User: Which surface does this nanobody cover on its target, an archaeal RelE/ParE family toxin from a type II toxin-antitoxin system?

Target: MTKYEIYLEHRAAKQLRRLRGEIQSRIVESLRILGEHGFTARLNIKKLRGYRNHYRLRIGEYRILFEFVRPRRIIVYAILHRRRAYSTDVDKAT

Starting nanobody: EVQLVESGGGLVQAGGSLRLFCAASGFTFSSYVMAWLRQAPGKRREWVAMISSSGRTSYADSVKDRFTISRDNAKNTVSLQMNSLKPEDTAIYFCAASWIYSEYIEKNADHWGQGTQVTVSS

In silico complex, binder last:
Amino acid sequence: MTKYEIYLEHRAAKQLRRLRGEIQSRIVESLRILGEHGFTARLNIKKLRGYRNHYRLRIGEYRILFEFVRPRRIIVYAILHRRRAYSTDVDKAT
Amino acid sequence: EVQLVESGGGLVQAGGSLRLFCAASGFTFSSYVMAWLRQAPGKRREWVAMISSSGRTSYADSVKDRFTISRDNAKNTVSLQMNSLKPEDTAIYFCAASWIYSEYIEKNADHWGQGTQVTVSS
Repeated sequence: MTKYEIYLEHRAAKQLRRLRGEIQSRIVESLRILGEHGFTARLNIKKLRGYRNHYRLRIGEYRILFEFVRPRRIIVYAILHRRRAYSTDVDKAT
Repeated sequence: EVQLVESGGGLVQAGGSLRLFCAASGFTFSSYVMAWLRQAPGKRREWVAMISSSGRTSYADSVKDRFTISRDNAKNTVSLQMNSLKPEDTAIYFCAASWIYSEYIEKNADHWGQGTQVTVSS
């Protein structure tokens, strides 16, 4: 049994489909690792400050935004280029 | 050896019903998202219904409220109950297994069956 179930919301699925094959494959492989092994050091994951159970997985120039929903669901709601991820998430002043 | 074997296809009159079955072997069935997809003549394969390892379901808008997907993890089977069938439901129906629960499943399924023909006459 996998550690987590991976769900892609409609928008994230469309965003993934539009990517070129190599980056698409890297993102799919990274999501598979996340589902099988969880929050492993092999994955560049950060918790998003100001959001309950929201995280960002970094793959090259792309950011995969997801929510962890207990007990074992990961809901990917966005796959964005670093520039658009920055412009859509308000950079919070410390 | 991984196998997904579909059955239950056939010819049915519009307004009728069919139940499709998919028997799975050679992998840990209970860990997979299972799905039904279909391909009509001259069209791309499209997803129809999905069921997660925990039993959560989703349907394409075109079949919502007419089709029901279910799974039996003890028997390694997934089924599709198809009610109120229309001629536009005519297609080859495929069973698929994937790690990912998403509409993307048509490009990312790990395992595919060979398909079963469903023909709905008017």

Reply: It covers a strand near the toxin's N-terminus and the neighbouring helices, using its CDR2 and CDR3 loops. All structures and binding outcomes here are computed, not measured. Numbering runs sequentially along each chain, without an antibody scheme.

User: What do Ser52Asp and Arg56Asp do in CDR2?

Reply: Together they are predicted to impair binding. Binder position 52 keeps its hydrogen bond to target Tyr7. Position 56 sheds a positive charge near target Arg73, but stops resting against Tyr7 and only grazes Arg73. The start remains the running best.

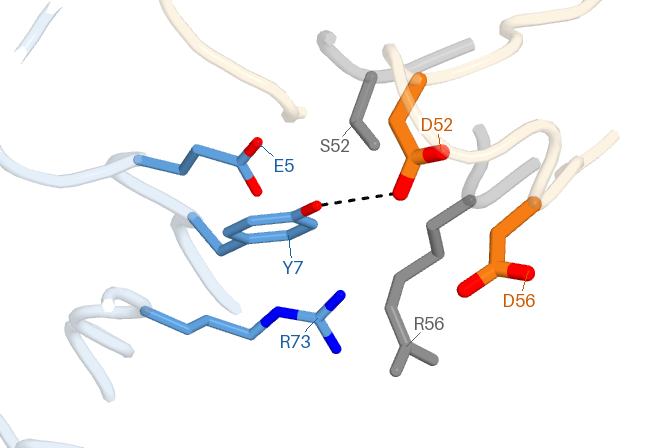
Ser52Asp and Arg56Asp, with old side chains gray, new ones orange, and target Glu5, Tyr7 and Arg73 blue. Each close-up shows one of several predicted models, with close polar atoms joined by dashes; the text goes by what most predictions agree on, which may be fewer bonds.

User: What about Arg56Leu with Trp99Asp?

Reply: Predicted binding is greatly reduced. The original side chains lie against target Tyr7 and Arg32, respectively. The variant cannot be placed reliably, so its contacts offer no explanation.

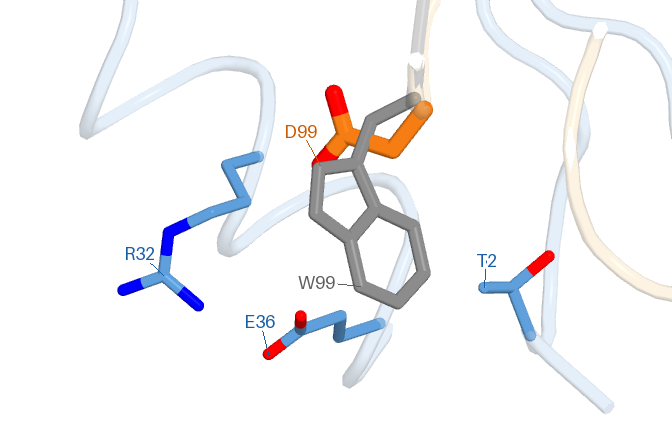
Trp99Asp overlaid on the earlier pose, near target Thr2, Arg32 and Glu36.

User: And Arg56Asp with Trp99Arg?

Reply: This pair is predicted to bind more tightly and becomes the running best. Binder Asp56 forms a salt bridge with target Arg73 and a hydrogen bond to Tyr7. Binder Arg99 lies along target Arg32, as tryptophan does, and adds a salt bridge to Glu36. Better charge matching probably helps, though this round cannot separate the replacements.

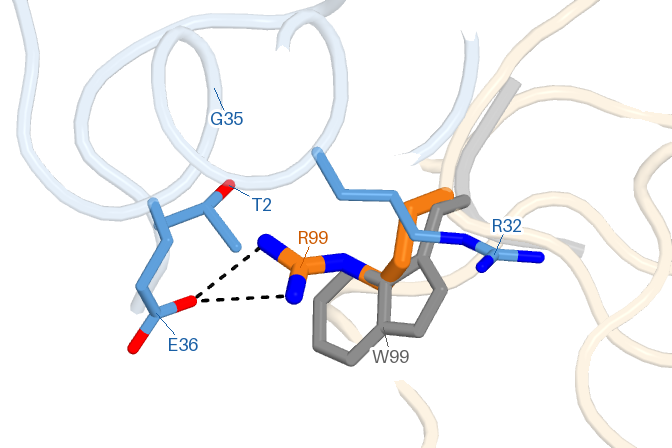
Trp99Arg beside target Arg32, Gly35 and Glu36.

User: How does Tyr101Phe fare in CDR3?

Reply: Predicted binding is essentially unchanged, so tyrosine stays. Either ring sits against target Tyr7 while the backbone hydrogen-bonds to that of target Ile6 and Leu8. The binder's hydroxyl appears dispensable.

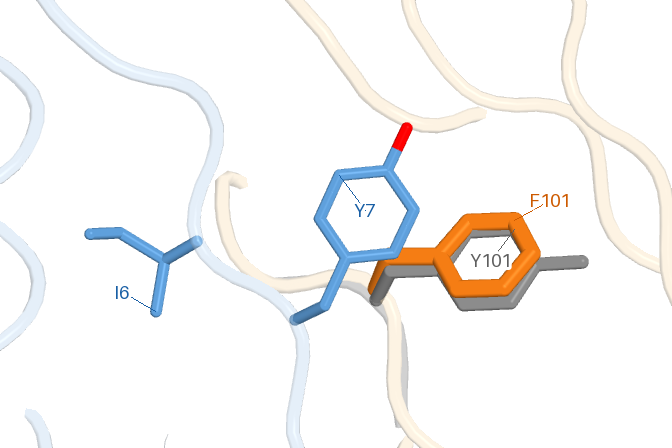
Tyr101Phe beside target Ile6 and Tyr7.

User: What happens with Asp56Glu?

Reply: It scores below the running best. Glutamate makes the same contacts with target Tyr7 and Arg73, so these do not explain the drop. Its longer, more flexible chain may cost more to hold in place.

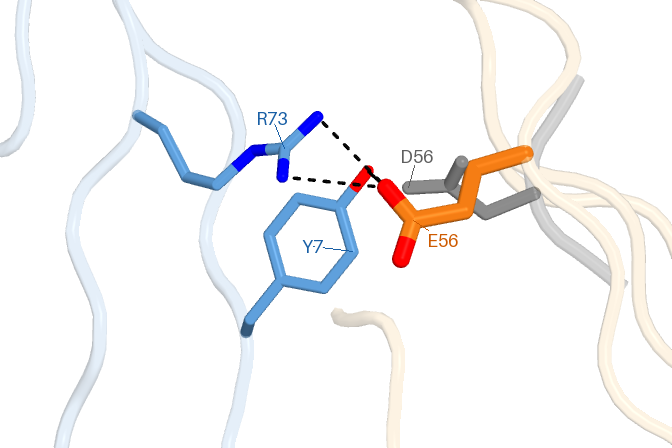
Asp56Glu with target Tyr7 and Arg73.

User: And Tyr101Gln?

Reply: This variant is predicted to bind more weakly. Backbone pairing and contact with target Tyr7 persist, but binder Asp56 loses its hydrogen bond to Tyr7, and binder Asn108 leaves target Val28. An aromatic ring may support this region better.

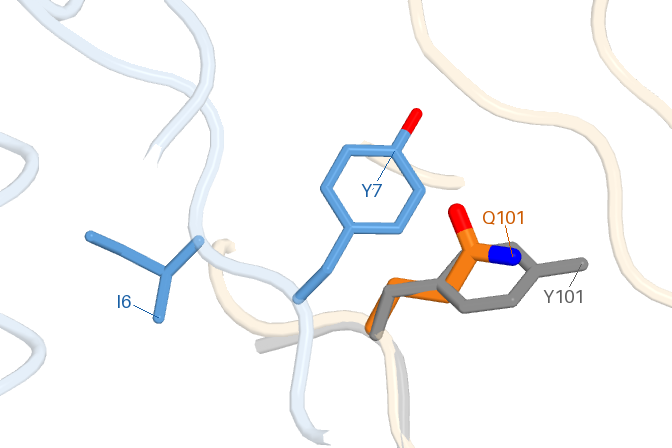
Tyr101Gln near target Ile6 and Tyr7.

User: What does Ser54Gly do?

Reply: It is predicted to impair binding. The backbone still bonds to target Glu5, but the serine hydroxyl's hydrogen bonds to Glu5 and Tyr7 disappear, which probably accounts for the decline.

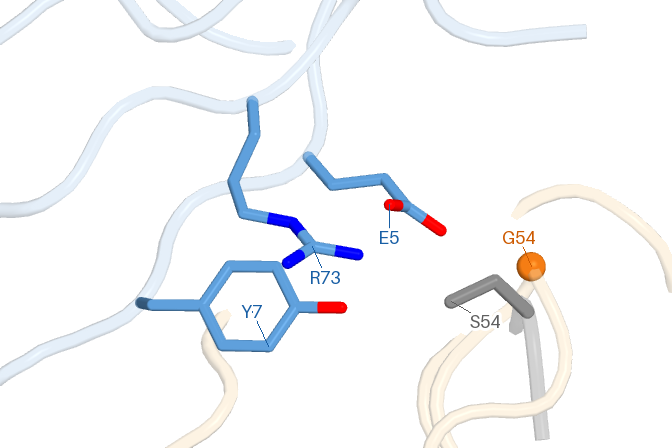
Ser54Gly with target Glu5, Tyr7 and Arg73.

User: How about Asp56Ser with Arg99His?

Reply: They score far below the running best. Binder Ser56 loses the salt bridge to target Arg73 and scarcely reaches Tyr7. Binder His99 still meets target Arg32, but has a hydrogen bond to Glu36 in place of a salt bridge. Losing both charge pairs is a plausible cause.

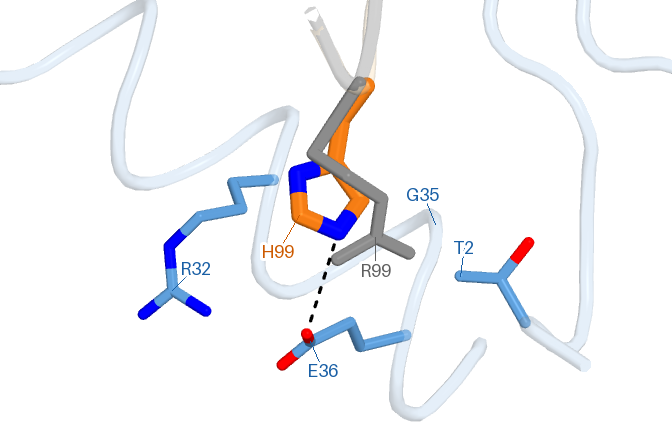
Arg99His near target Arg32, Gly35 and Glu36.

User: What about Ser102Arg?

Reply: Predicted binding is sharply reduced. Serine sits against target Leu8, whereas the arginine variant has no dependable bound arrangement. A long, charged side chain may not fit there.

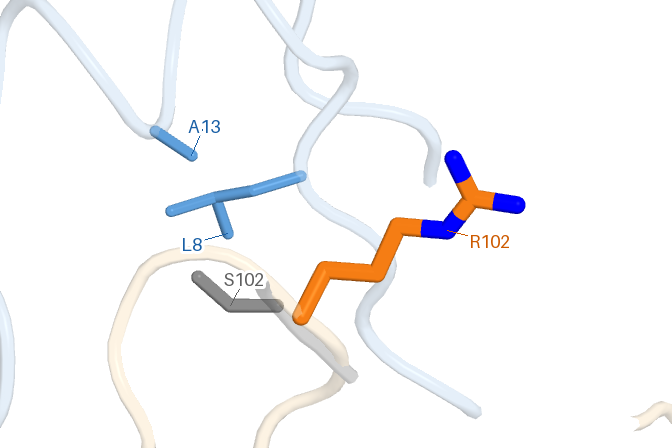
Ser102Arg superimposed on the earlier pose, beside target Leu8 and Ala13.

User: And Tyr104Asp?

Reply: It is predicted to bind more weakly. Aspartate keeps tyrosine's contact with target Arg17 and even adds a salt bridge. That may not repay the loss of a broad ring and the cost of stripping water from a charge.

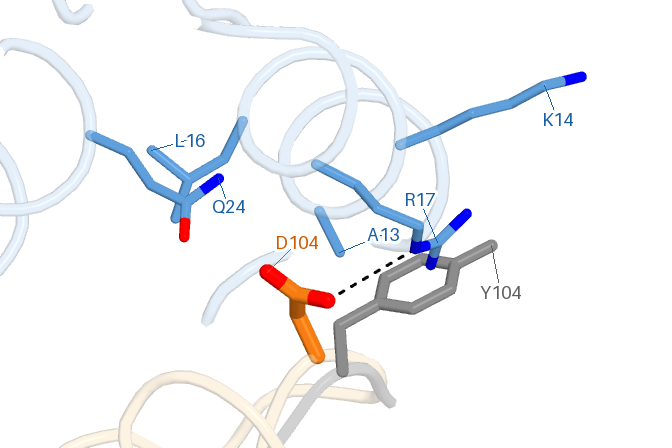
Tyr104Asp among target Ala13, Leu16, Arg17 and Gln24.

User: How does Tyr101Trp fare?

Reply: Predicted binding is improved, and Trp101 joins Asp56 and Arg99 in the running best. Backbone pairing with target Ile6 and Leu8 holds, and the larger ring may cover Tyr7 more fully. Binder Ser31 also gains a hydrogen bond to target Thr2.

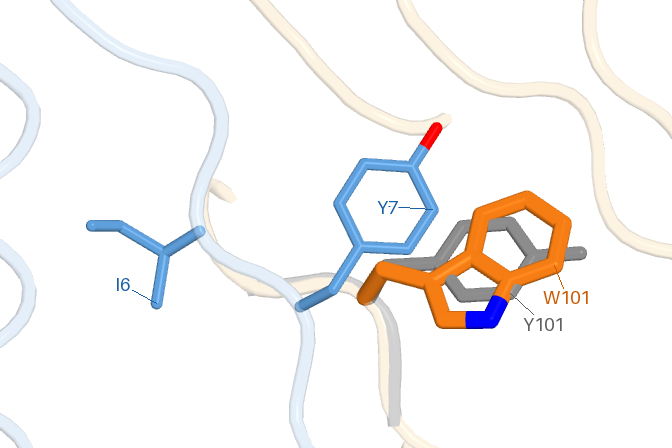
Tyr101Trp beside target Ile6 and Tyr7.

User: What does Arg99Glu do?

Reply: It scores below the running best. The salt bridge switches from target Glu36 to Arg32, leaving the new negative charge near Glu36, where repulsion may offset it. Binder Ser31 and Ile100 also lose their respective contacts with target Thr2 and Val28.

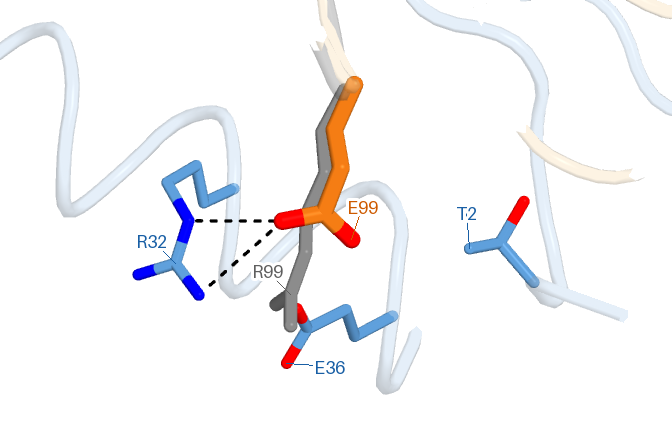
Arg99Glu with target Thr2, Arg32 and Glu36.

User: And Val33Thr with Trp101Tyr?

Reply: The pair is predicted to impair binding. Neither residue at binder position 33 steadily touches the target. Tyrosine keeps the strand contacts, and CDR2 gains contacts with target Tyr7, but others with target Thr2, Val28 and Ala13 are lost. The result fits the earlier preference for tryptophan, although threonine may contribute.

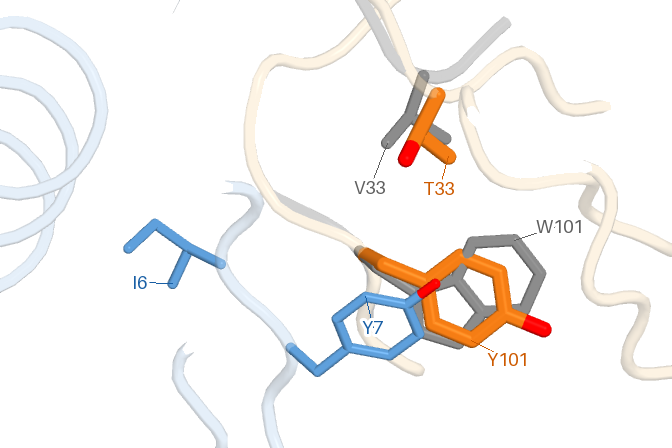
Trp101Tyr and Val33Thr, with target Ile6 and Tyr7.

User: What happens with Arg99Trp?

Reply: Predicted binding is reduced. Tryptophan lies against target Ile6, Leu31 and Arg32, but gives up the Glu36 salt bridge, and binder Ile100 loses touch with target Val28 and Leu31. This single replacement shows that the predictions prefer arginine here, perhaps for both charge and fit.

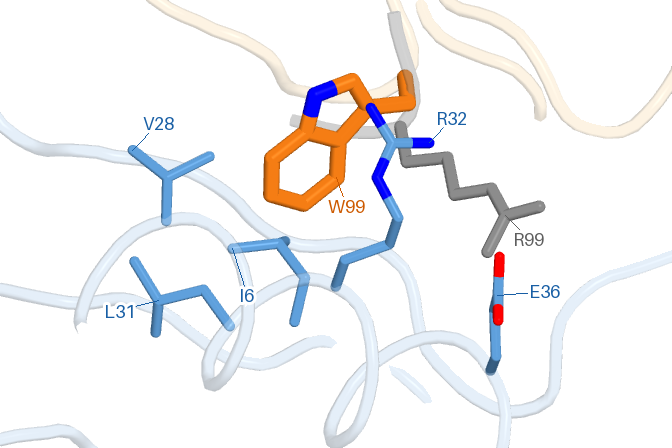
Arg99Trp among target Ile6, Leu31, Arg32 and Glu36.

User: How about Ile100Leu with Trp101Phe?

Reply: This variant is predicted to bind more weakly. Leucine retains target Ile6, Val28 and Leu31 but misses Leu8, while phenylalanine preserves the strand contacts. CDR2 gains contacts with target Tyr7, but hydrogen bonds to target Thr2 and Arg73 vanish. Either the altered branching or the smaller ring could be responsible.

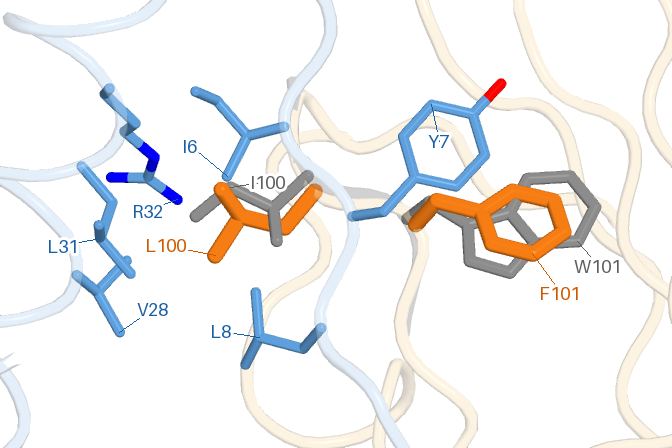
Ile100Leu and Trp101Phe with target Ile6, Tyr7, Leu8, Val28 and Leu31.

User: And Trp101Phe with Ser102Gly?

Reply: They score above the running best, and both are kept. Phenylalanine maintains the strand contacts, while glycine only brushes target Leu8, which serine rests against. Again CDR2 gains contacts with target Tyr7 as bonds to Thr2 and Arg73 go, and binder Ile100 leaves target Val28. These shifts do not clearly explain the gain. Glycine may let the loop settle more comfortably, but it is never tried alone.

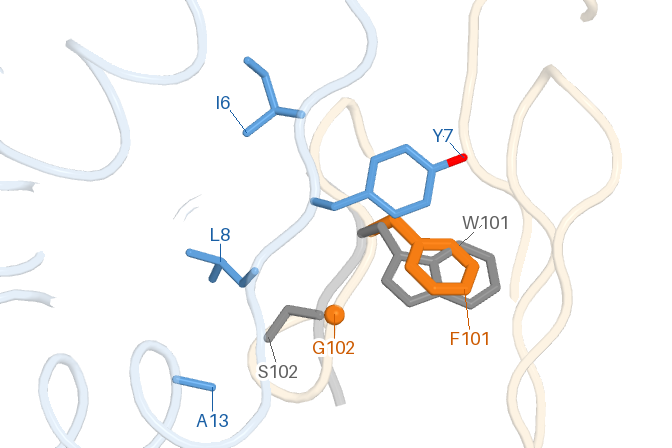
Trp101Phe and Ser102Gly with target Ile6, Tyr7, Leu8 and Ala13.

User: Which design is best overall?

Reply: The one carrying Arg56Asp, Trp99Arg, Tyr101Phe and Ser102Gly. It is predicted to bind far more tightly than the start, with a confidently modelled interface.

Final nanobody: EVQLVESGGGLVQAGGSLRLFCAASGFTFSSYVMAWLRQAPGKRREWVAMISSSGDTSYADSVKDRFTISRDNAKNTVSLQMNSLKPEDTAIYFCAASRIFGEYIEKNADHWGQGTQVTVSS

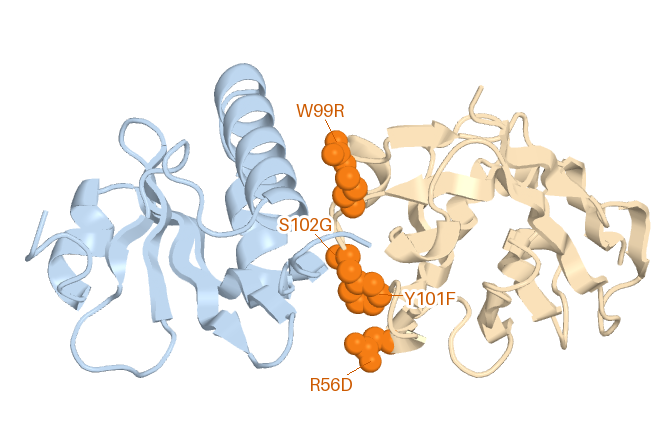
The final complex, with the target pale blue, the binder pale orange and side chains that differ from the start as orange spheres.

User: What does this target want from a binder?

Reply: The predictions favor a CDR3 that pairs its backbone with target Ile6 and Leu8 and lays an aromatic residue at binder position 101 against target Tyr7. Tryptophan leads when serine follows it, while phenylalanine followed by glycine does best overall. Nearby, binder Ile100 meets the hydrophobic target residues Ile6, Leu8 and Leu31, and binder Tyr104 spreads across the helices.

Around this core, the favored residues are polar. Binder Ser54 offers a hydroxyl to target Glu5 and Tyr7, and the short acid Asp56 pairs with target Arg73. Arginine is preferred at binder position 99, although the final model lacks its bridge to target Glu36 and puts it near the like-charged Arg32. Binder Glu106 and Asp110 pair with target Arg17 and Arg32, respectively, but are never varied.

The predictions disfavor glutamate at binder position 56, glutamate or tryptophan at 99, glycine at 54, glutamine at 101, aspartate at 104 and especially arginine at 102. An added salt bridge alone does not ensure better predicted binding.